# Tuning a minibinder against a Listeria primase-like DNA-binding domain

The starting design is a helical minibinder of 78 residues that lays its first helix across the target, a primase-like DNA-binding domain-containing protein from Listeria. All structures and changes in binding described here come from calculation, not experiment.

Target sequence: GLGMPKAVEKASSEYKSEMDVITAFIEDCCDVGEKQEVDVKVLYETYREWAKDNGQYLMSNTKFGKELGLKFEKKKTNSRRKYIGVALNKEYFKINMNF

Starting binder sequence: DSEYLKYMIPILLNRYKRNGMMADAAESVEKILSGESEEMQKKVYAEVADILGLKTSPEKAKEALKKYLAKLAAKQAQ

Structure prediction before any mutation:
Amino acid sequence: GLGMPKAVEKASSEYKSEMDVITAFIEDCCDVGEKQEVDVKVLYETYREWAKDNGQYLMSNTKFGKELGLKFEKKKTNSRRKYIGVALNKEYFKINMNF
Amino acid sequence: DSEYLKYMIPILLNRYKRNGMMADAAESVEKILSGESEEMQKKVYAEVADILGLKTSPEKAKEALKKYLAKLAAKQAQ
Repeated sequence: GLGMPKAVEKASSEYKSEMDVITAFIEDCCDVGEKQEVDVKVLYETYREWAKDNGQYLMSNTKFGKELGLKFEKKKTNSRRKYIGVALNKEYFKINMNF
Repeated sequence: DSEYLKYMIPILLNRYKRNGMMADAAESVEKILSGESEEMQKKVYAEVADILGLKTSPEKAKEALKKYLAKLAAKQAQ
């Protein structure tokens, strides 16, 4: 509309699309719960593979980390960073190749 | 800590599957784990087999995984 620069409209649309992708990833691949945790790198790499497999928008590591950090606290233990409150669903990694 | 490796290996395998690289998968997993102690390697193979849903004992997990990856490689080549 009048008075809204193209850059603002594009940024708003991209943010909304990125949030939709994150919601879909969590719904498809993750369990949410107070006792759940997952390695930061493991989660991002899982997201990347899921996004490629499903034709979803691919965020950079930095952007994904920023967006996920708004939803889940990060904690460092033993030189590894983990998200708290989210973990990978146990069924996501099963490979079904009709065997 | 086996927790990291037990997830990173299935992630790598999914990437290999998507990119048509399953023929190289078993060797790549072995190379990744070769820097770990024998005890850690056995543990990680067992955990990876469990994550992938393979019915195997911990002692036979490496062979079960190799057979599984060979089957996927053969199917991919068809």

Near the beginning of helix 1, the binder's Tyr4, Tyr7, Met8, Pro10 and Ile11 cover a largely nonpolar patch around the target's Val42 and Phe93. Farther along, Asn14, Arg15 and Arg18 face an acidic stretch formed by the target's Glu45, Glu49 and Asp53. Helix 3 reaches the target's Phe93, and helix 4 meets its C-terminal residues Met97 and Phe99.

Every swap is in the binder. Each design is built from, and compared with, the current lead, which at first is the starting design.

## Design 1: K67A

Lys67, in binder helix 4, has no lasting contact with the target. With alanine in its place, predicted binding is essentially unchanged. Ala67 also stays clear of the target, as expected for a position outside the interface, and the swap is not kept.

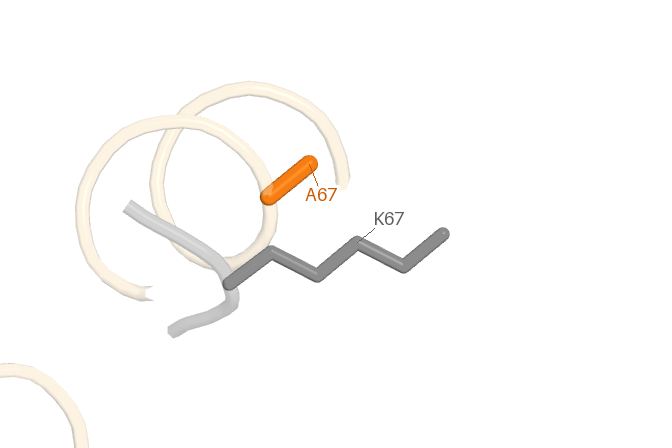
The K67A swap, with no target residue near enough to draw; close-ups show the old side chain in gray, the new one in orange and target residues in blue. Throughout, dashed lines are the polar contacts of just the one model drawn; the description keeps to bonds found in a majority of the models.

## Design 2: L52V and K75P

Binder Leu52, in helix 3, grazes the target's Phe93 and Lys94, while Lys75, in helix 4, rests against its Phe99. The calculation rates the pair about level with the current lead, which stays. Pro75 leaves the target, and Val52 now meets Phe99. Proline usually disrupts a helix, but so near the chain's end it probably has little to disturb.

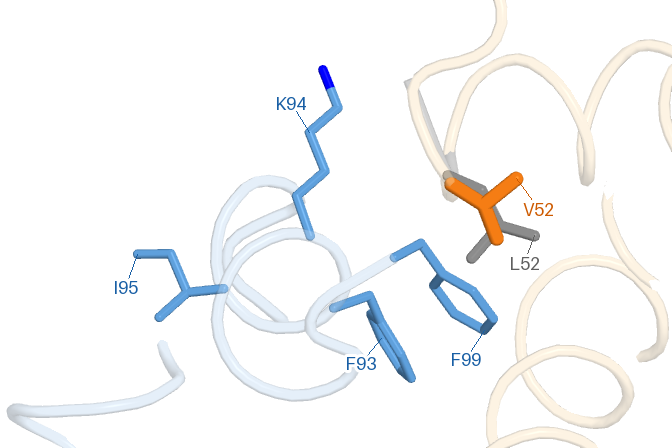
L52V beside the target's Phe93, Lys94, Ile95 and Phe99.

## Design 3: M8Q and R18K

In binder helix 1, Met8 lies on the target's Val42. Arg18 forms salt bridges with the target's Glu49 and Asp53 and leans on its Lys52, despite their like charges. This design comes out far behind in the prediction, with no reliable placement on the target. Glutamine may suit the nonpolar Val42 poorly, and lysine has a shorter reach than arginine, but the effects cannot be separated.

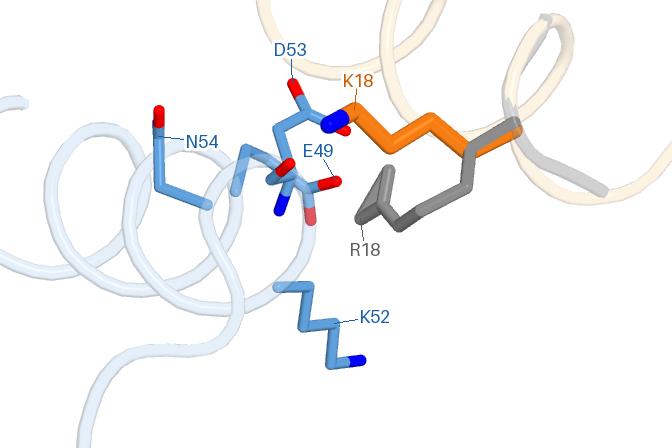
R18K, drawn on the current lead's pose, with the target's Glu49, Lys52 and Asp53.

## Design 4: R18K and K75L

Lysine again replaces the binder's salt-bridging Arg18, while leucine replaces Lys75, the neighbor of the target's Phe99. Predicted affinity falls. Lys18 still pairs with the target's Glu49 and Asp53 but no longer lies against Lys52, and Leu75 makes no stable contact. Since proline was tolerated at 75, R18K is the likelier cause, suggesting that arginine's shape matters along with its charge.

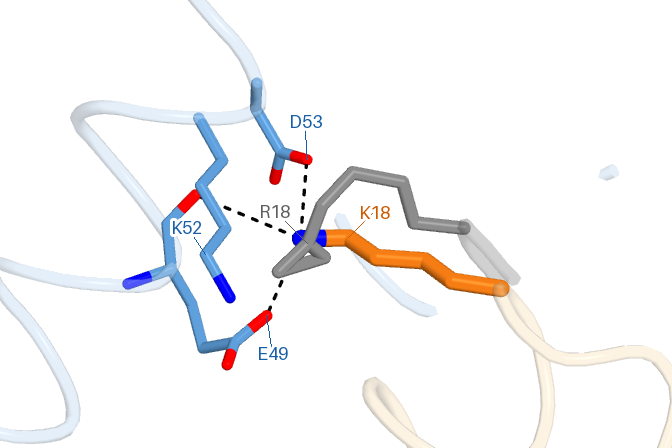
R18K among the target's Glu49, Lys52 and Asp53.

## Design 5: P10H

Pro10, in binder helix 1, sits against the target's Phe93. The calculation disfavors histidine here. His10 still touches Phe93, but the neighboring Ile11 loses its contact with that ring. A rigid, partly polar side chain may fit this nonpolar spot awkwardly.

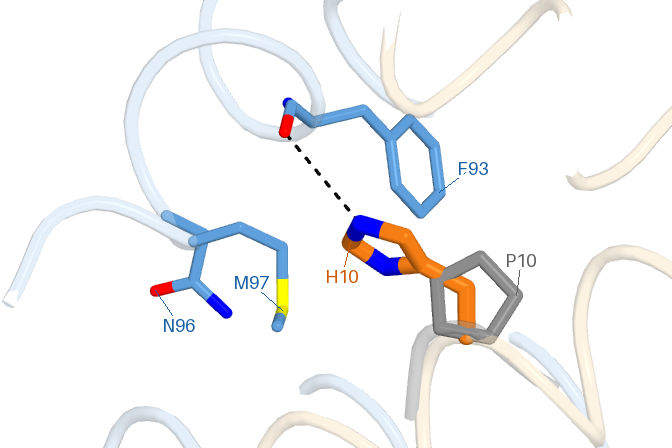
P10H with the target's Phe93, Asn96 and Met97.

## Design 6: R15V and K17L

Binder Arg15 forms salt bridges with the target's Glu45 and Glu49, and Lys17, also in helix 1, lies along its Met97. Predicted binding is sharply reduced, and the model finds no convincing complex. Valine cannot pair with glutamates and favors helices less than arginine does. That makes R15V a plausible culprit, although neither swap is tested alone.

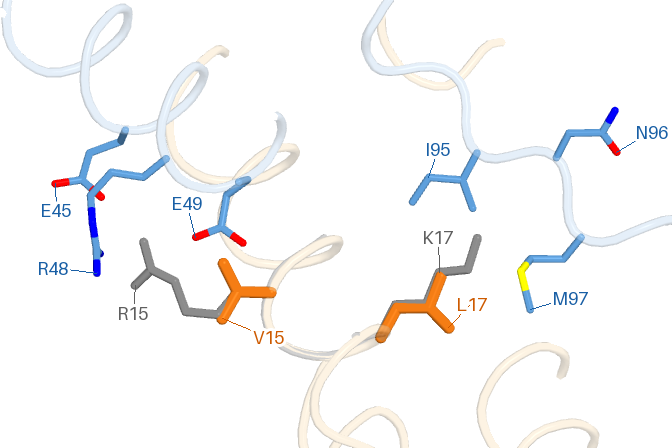
R15V and K17L, drawn on the current lead's pose, near the target's Glu45, Glu49 and Met97.

## Design 7: Y7F and L13P

Binder Tyr7 nestles among the target's Val42, Leu88 and Phe93, whereas Leu13 makes no regular contact. The pair is strongly disfavored by the calculation, which leaves the binding mode uncertain. Phenylalanine keeps the aromatic ring, but proline at 13 removes a backbone hydrogen bond midway along the main binding helix. A distorted helix is the likelier explanation, so the result says little about Y7F.

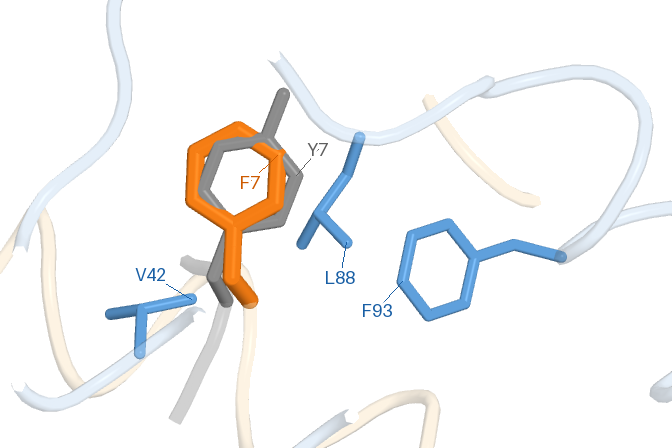
Y7F with the target's Val42, Leu88 and Phe93.

## Design 8: L52E and Y68D

Binder Leu52 only brushes the target's Phe93 and Lys94, and Tyr68, in helix 4, has no persistent contact. Predicted affinity falls steeply, and no dependable pose emerges. Such slight contacts do not explain the loss. Both swaps put a negative charge in place of a large, mostly nonpolar side chain, which could upset the packing of the binder's own helices.

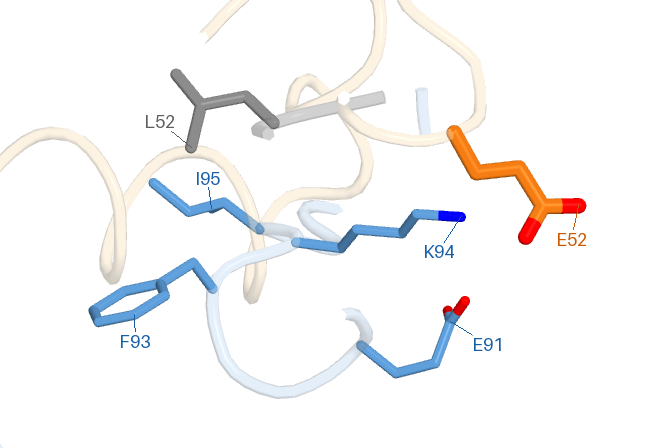
L52E, drawn on the current lead's pose, near the target's Glu91, Phe93 and Lys94.

## Design 9: P10L and I11M

Binder Pro10 touches the target's Phe93, and Ile11 fits among its Val42, Glu45, Thr46 and Phe93. This design comes out behind in the prediction. Leu10 retains Phe93, while Met11 loses it and keeps its other partners. The binder's Met8 also leaves Val42, and Arg15 loses its salt bridge to Glu45. Helix 1 may be seated less well, though either swap could be responsible.

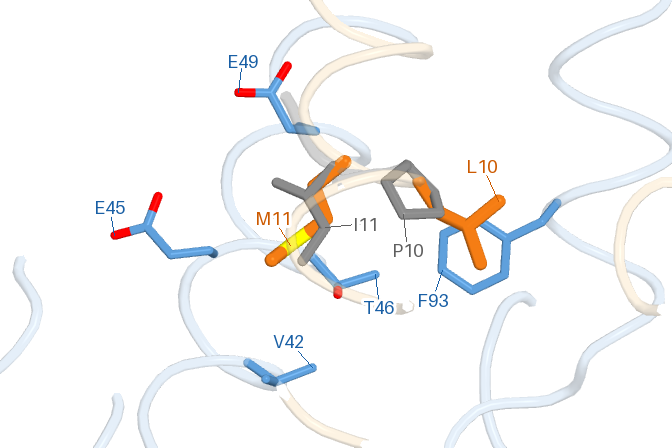
P10L and I11M with the target's Val42, Glu45, Thr46 and Phe93.

## Design 10: K17E and R18M

Binder Lys17 contacts the target's Met97, and Arg18 pairs with its Glu49 and Asp53. Predicted binding is greatly reduced, with no trustworthy arrangement of the chains. Together the swaps remove two positive charges and add a negative one beside an acidic surface. Lost salt bridges and added repulsion probably both contribute.

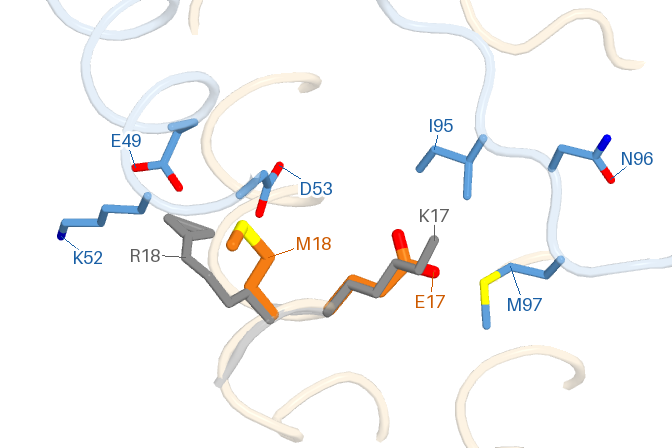
K17E and R18M, drawn on the current lead's pose, near the target's Glu49, Asp53 and Met97.

## Design 11: M22I and K75E

Met22, in binder helix 2, has no settled contact with the target, while Lys75 touches its Phe99. Predicted affinity holds about steady, and neither swap is kept. Ile22 and Glu75 both stay off the target. Position 75 has now tolerated proline and a charge reversal, so the lysine's contact probably contributes little.

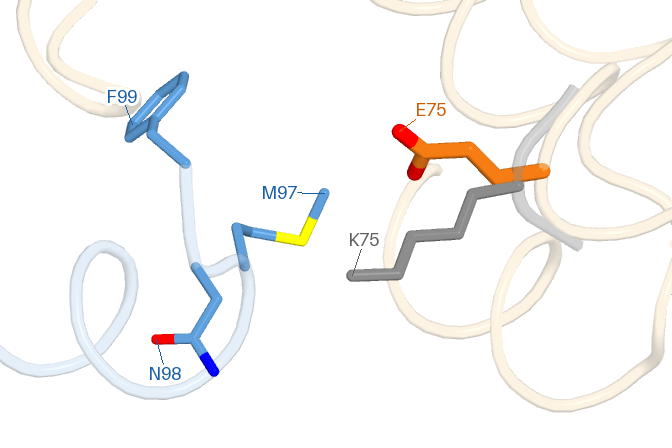
K75E near the target's Met97, Asn98 and Phe99.

## Design 12: D1W and L52E

Asp1, at the binder's N-terminus, is barely within reach of the target's Arg80, and Leu52 skims its Phe93 and Lys94. The calculation puts this design far behind and cannot place it with confidence. L52E has now appeared in two large losses with different partners, whereas valine was tolerated. Position 52 probably needs a nonpolar side chain, though harm from D1W is not excluded.

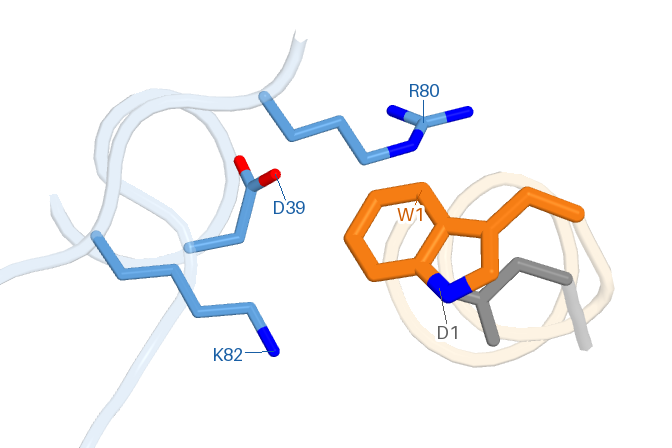
D1W, drawn on the current lead's pose, near the target's Asp39, Arg80 and Lys82.

## Design 13: K17Y and K75S

The binder's Lys17 and Lys75 lie against the target's Met97 and Phe99, respectively. With tyrosine and serine in their places, predicted affinity falls. Tyr17 meets Phe99 instead of Met97, Ser75 loses touch, and the binder's Asn14 shifts its hydrogen bond from the target's Asp53 to Glu49. Given the tolerance at 75, suspicion falls on K17Y, which may fit the target's tail less well and also removes a positive charge.

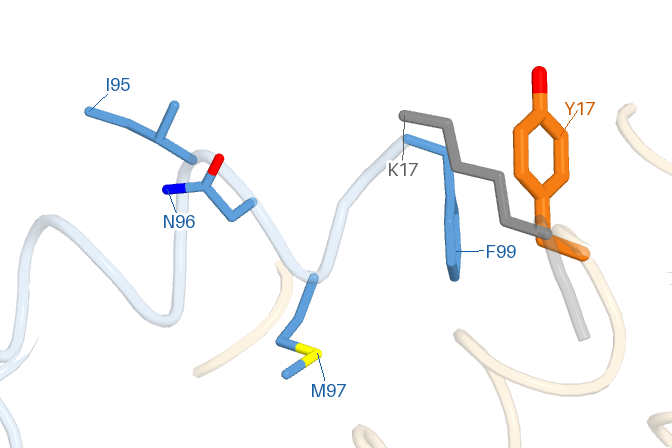
K17Y with the target's Asn96, Met97 and Phe99.

## Design 14: R18Y and L72F

Binder Arg18 bridges the target's Glu49 and Asp53, while Leu72, in helix 4, contacts its Met97 and Phe99. The pair is disfavored by the calculation. Tyr18 makes only glancing contact with Asp53, and Phe72 keeps Phe99 but not Met97. The missing salt bridges are a likely cause. Every design lacking Arg18 has fallen behind, although each carries a second swap.

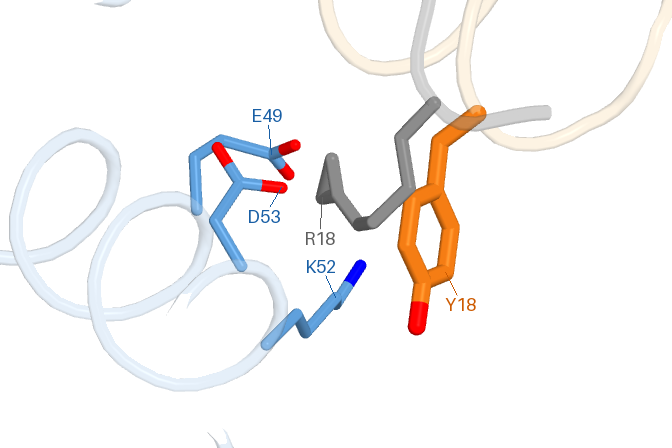
R18Y facing the target's Glu49, Lys52 and Asp53.

## Design 15: I11Q

Binder Ile11 sits at the center of the contact face, surrounded by the target's Val42, Glu45, Thr46 and Phe93. Glutamine here sends predicted affinity far down, and the model no longer settles on a credible pose. Because the swap comes alone, the loss belongs to this position. Burying a polar amide probably costs water contacts that the nonpolar neighbors cannot replace.

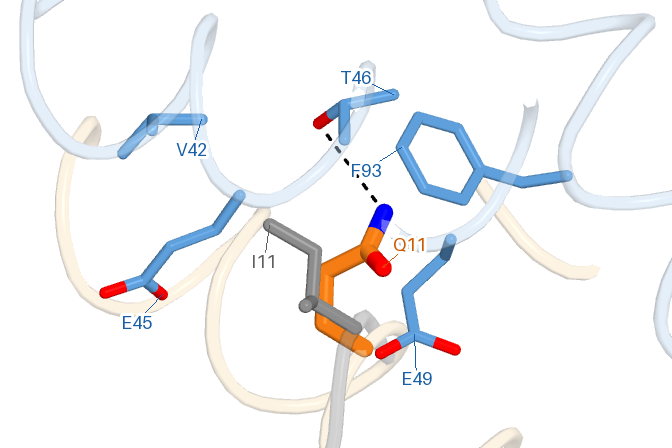
I11Q, drawn on the current lead's pose, among the target's Val42, Glu45, Thr46 and Phe93.

## Design 16: K42I and I51L

Both swaps lie in binder helix 3, where Lys42 makes no sustained contact and Ile51 touches the target's Phe93. The design comes out ahead in the prediction and becomes the current lead, carrying both swaps forward.

Ile42 stays away from the target, while Leu51 reaches its Lys90 as well as Phe93. The binder's Leu52 now meets the target's Met97, and Tyr68 hydrogen-bonds to that residue's backbone, although Lys17 and Leu72 lose contact with it. Helices 3 and 4 may sit better against the target's tail, but neither swap can be credited alone.

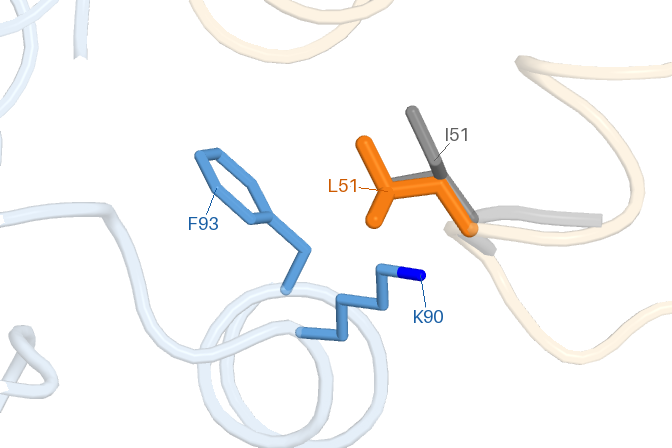
I51L with the target's Lys90 and Phe93.

## Design 17: N14L

In the current lead, binder Asn14 hydrogen-bonds to the target's Glu49, Asp53 and Asn96. Leucine cannot make these bonds. Predicted binding is improved, and the design becomes the current lead.

Leu14 tucks against the target's Tyr92, Phe93, Asn96 and Met97. The binder's Lys17 and Met22 also reach Met97, while Leu51 draws back from Phe93. Position 14 evidently borders both acidic and nonpolar surfaces. Hydrogen bonds at an interface often just replace bonds to water, so covering the aromatic rings and methionine probably gains more.

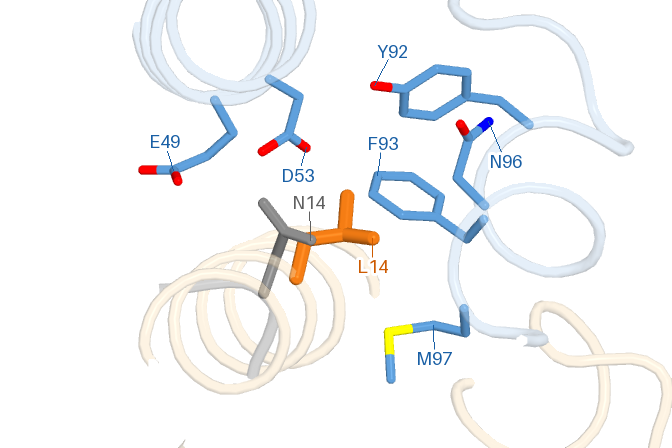
N14L amid the target's Glu49, Asp53, Tyr92, Phe93, Asn96 and Met97.

## Design 18: E39D and E63A

Binder Glu39, in helix 3, and Glu63, in helix 4, both lack steady contact with the target. The calculation shows no clear preference, so the current lead stands. Asp39 and Ala63 likewise remain outside the interface, which probably explains the indifference.

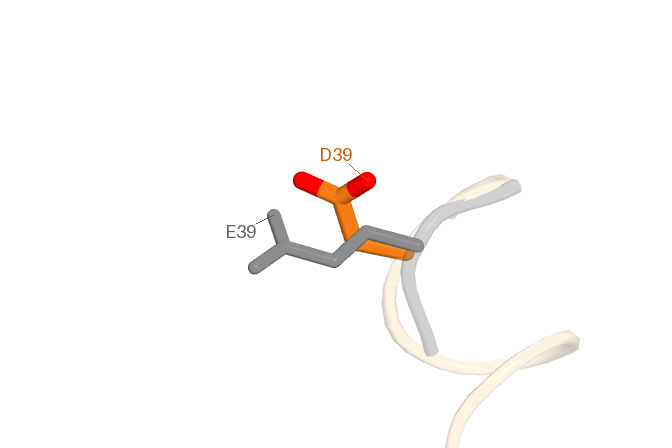
The E39D swap, with no target residue close enough to be shown.

## Design 19: P10M and L51I

Binder Pro10 still rests on the target's Phe93, while Leu51 now only grazes its Lys90, Phe93 and Lys94. The second swap restores the original isoleucine. Predicted affinity rises, and both swaps are kept.

Met10 lies against Phe93, and Ile51 contacts Lys90. The binder's Tyr68 regains its hydrogen bond to the backbone of the target's Met97, while Met8 leaves Val42 and Ile11 leaves Phe93. Flexible methionine may adapt to the ring better than histidine or leucine did. However, those were tried in an earlier lead, and L51I may share the credit.

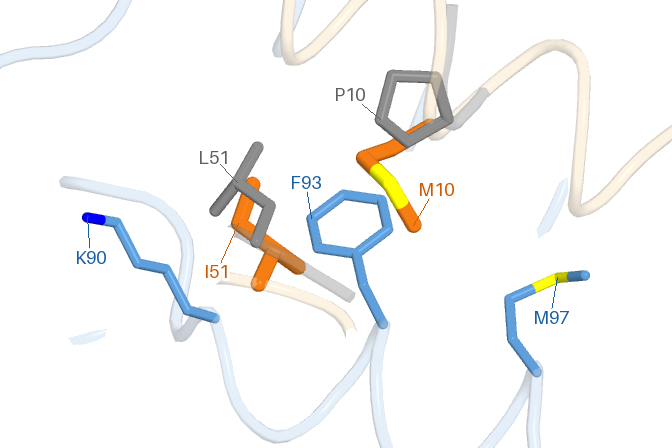
P10M and L51I with the target's Lys90, Phe93 and Met97.

## The final design

Design 19 is the best overall. It differs from the start by P10M, N14L and K42I, comes out far ahead of it in the prediction, and has a confidently modelled interface.

Final binder sequence: DSEYLKYMIMILLLRYKRNGMMADAAESVEKILSGESEEMQIKVYAEVADILGLKTSPEKAKEALKKYLAKLAAKQAQ

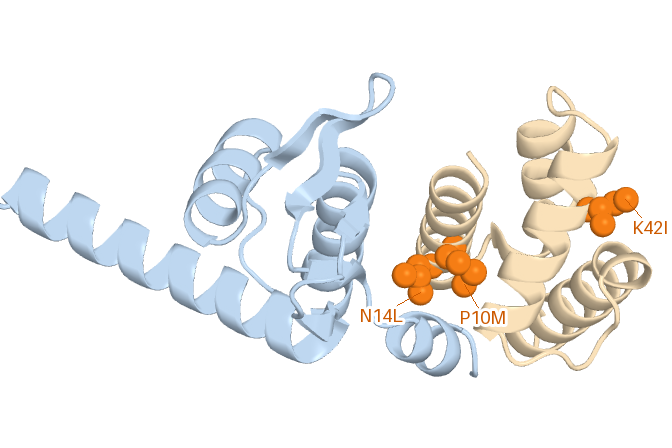
The final complex, with the target in pale blue, the binder in pale orange and side chains that differ from the start as orange spheres.

## What this target wants from a binder

The predictions favor an unbroken helix 1 that presents nonpolar side chains followed by positive ones. Binder Tyr4, Tyr7 and Ile11 cover the area around the target's Val42, while Tyr7, Met10 and Leu14 surround its Phe93. The clearest evidence comes from single swaps: isoleucine is strongly preferred to glutamine at 11, and leucine to asparagine at 14. Methionine at 10 is supported only as part of a pair.

Binder Arg15 and Arg18 complement the target's Glu45, Glu49 and Asp53, and Lys17 lies along its tail. Paired swaps suggest keeping all three. Binder Leu14, Leu52 and Leu72 gather around the target's Met97, whose backbone hydrogen-bonds to Tyr68. Binder positions 39, 63, 67 and 75 appear tolerant.

The calculations argue against glutamine at binder position 11 and histidine at 10. Less directly, they disfavor a polar residue at 8, proline in the middle of helix 1, loss of positive charge opposite the acidic stretch, and acidic side chains at 52 or 68.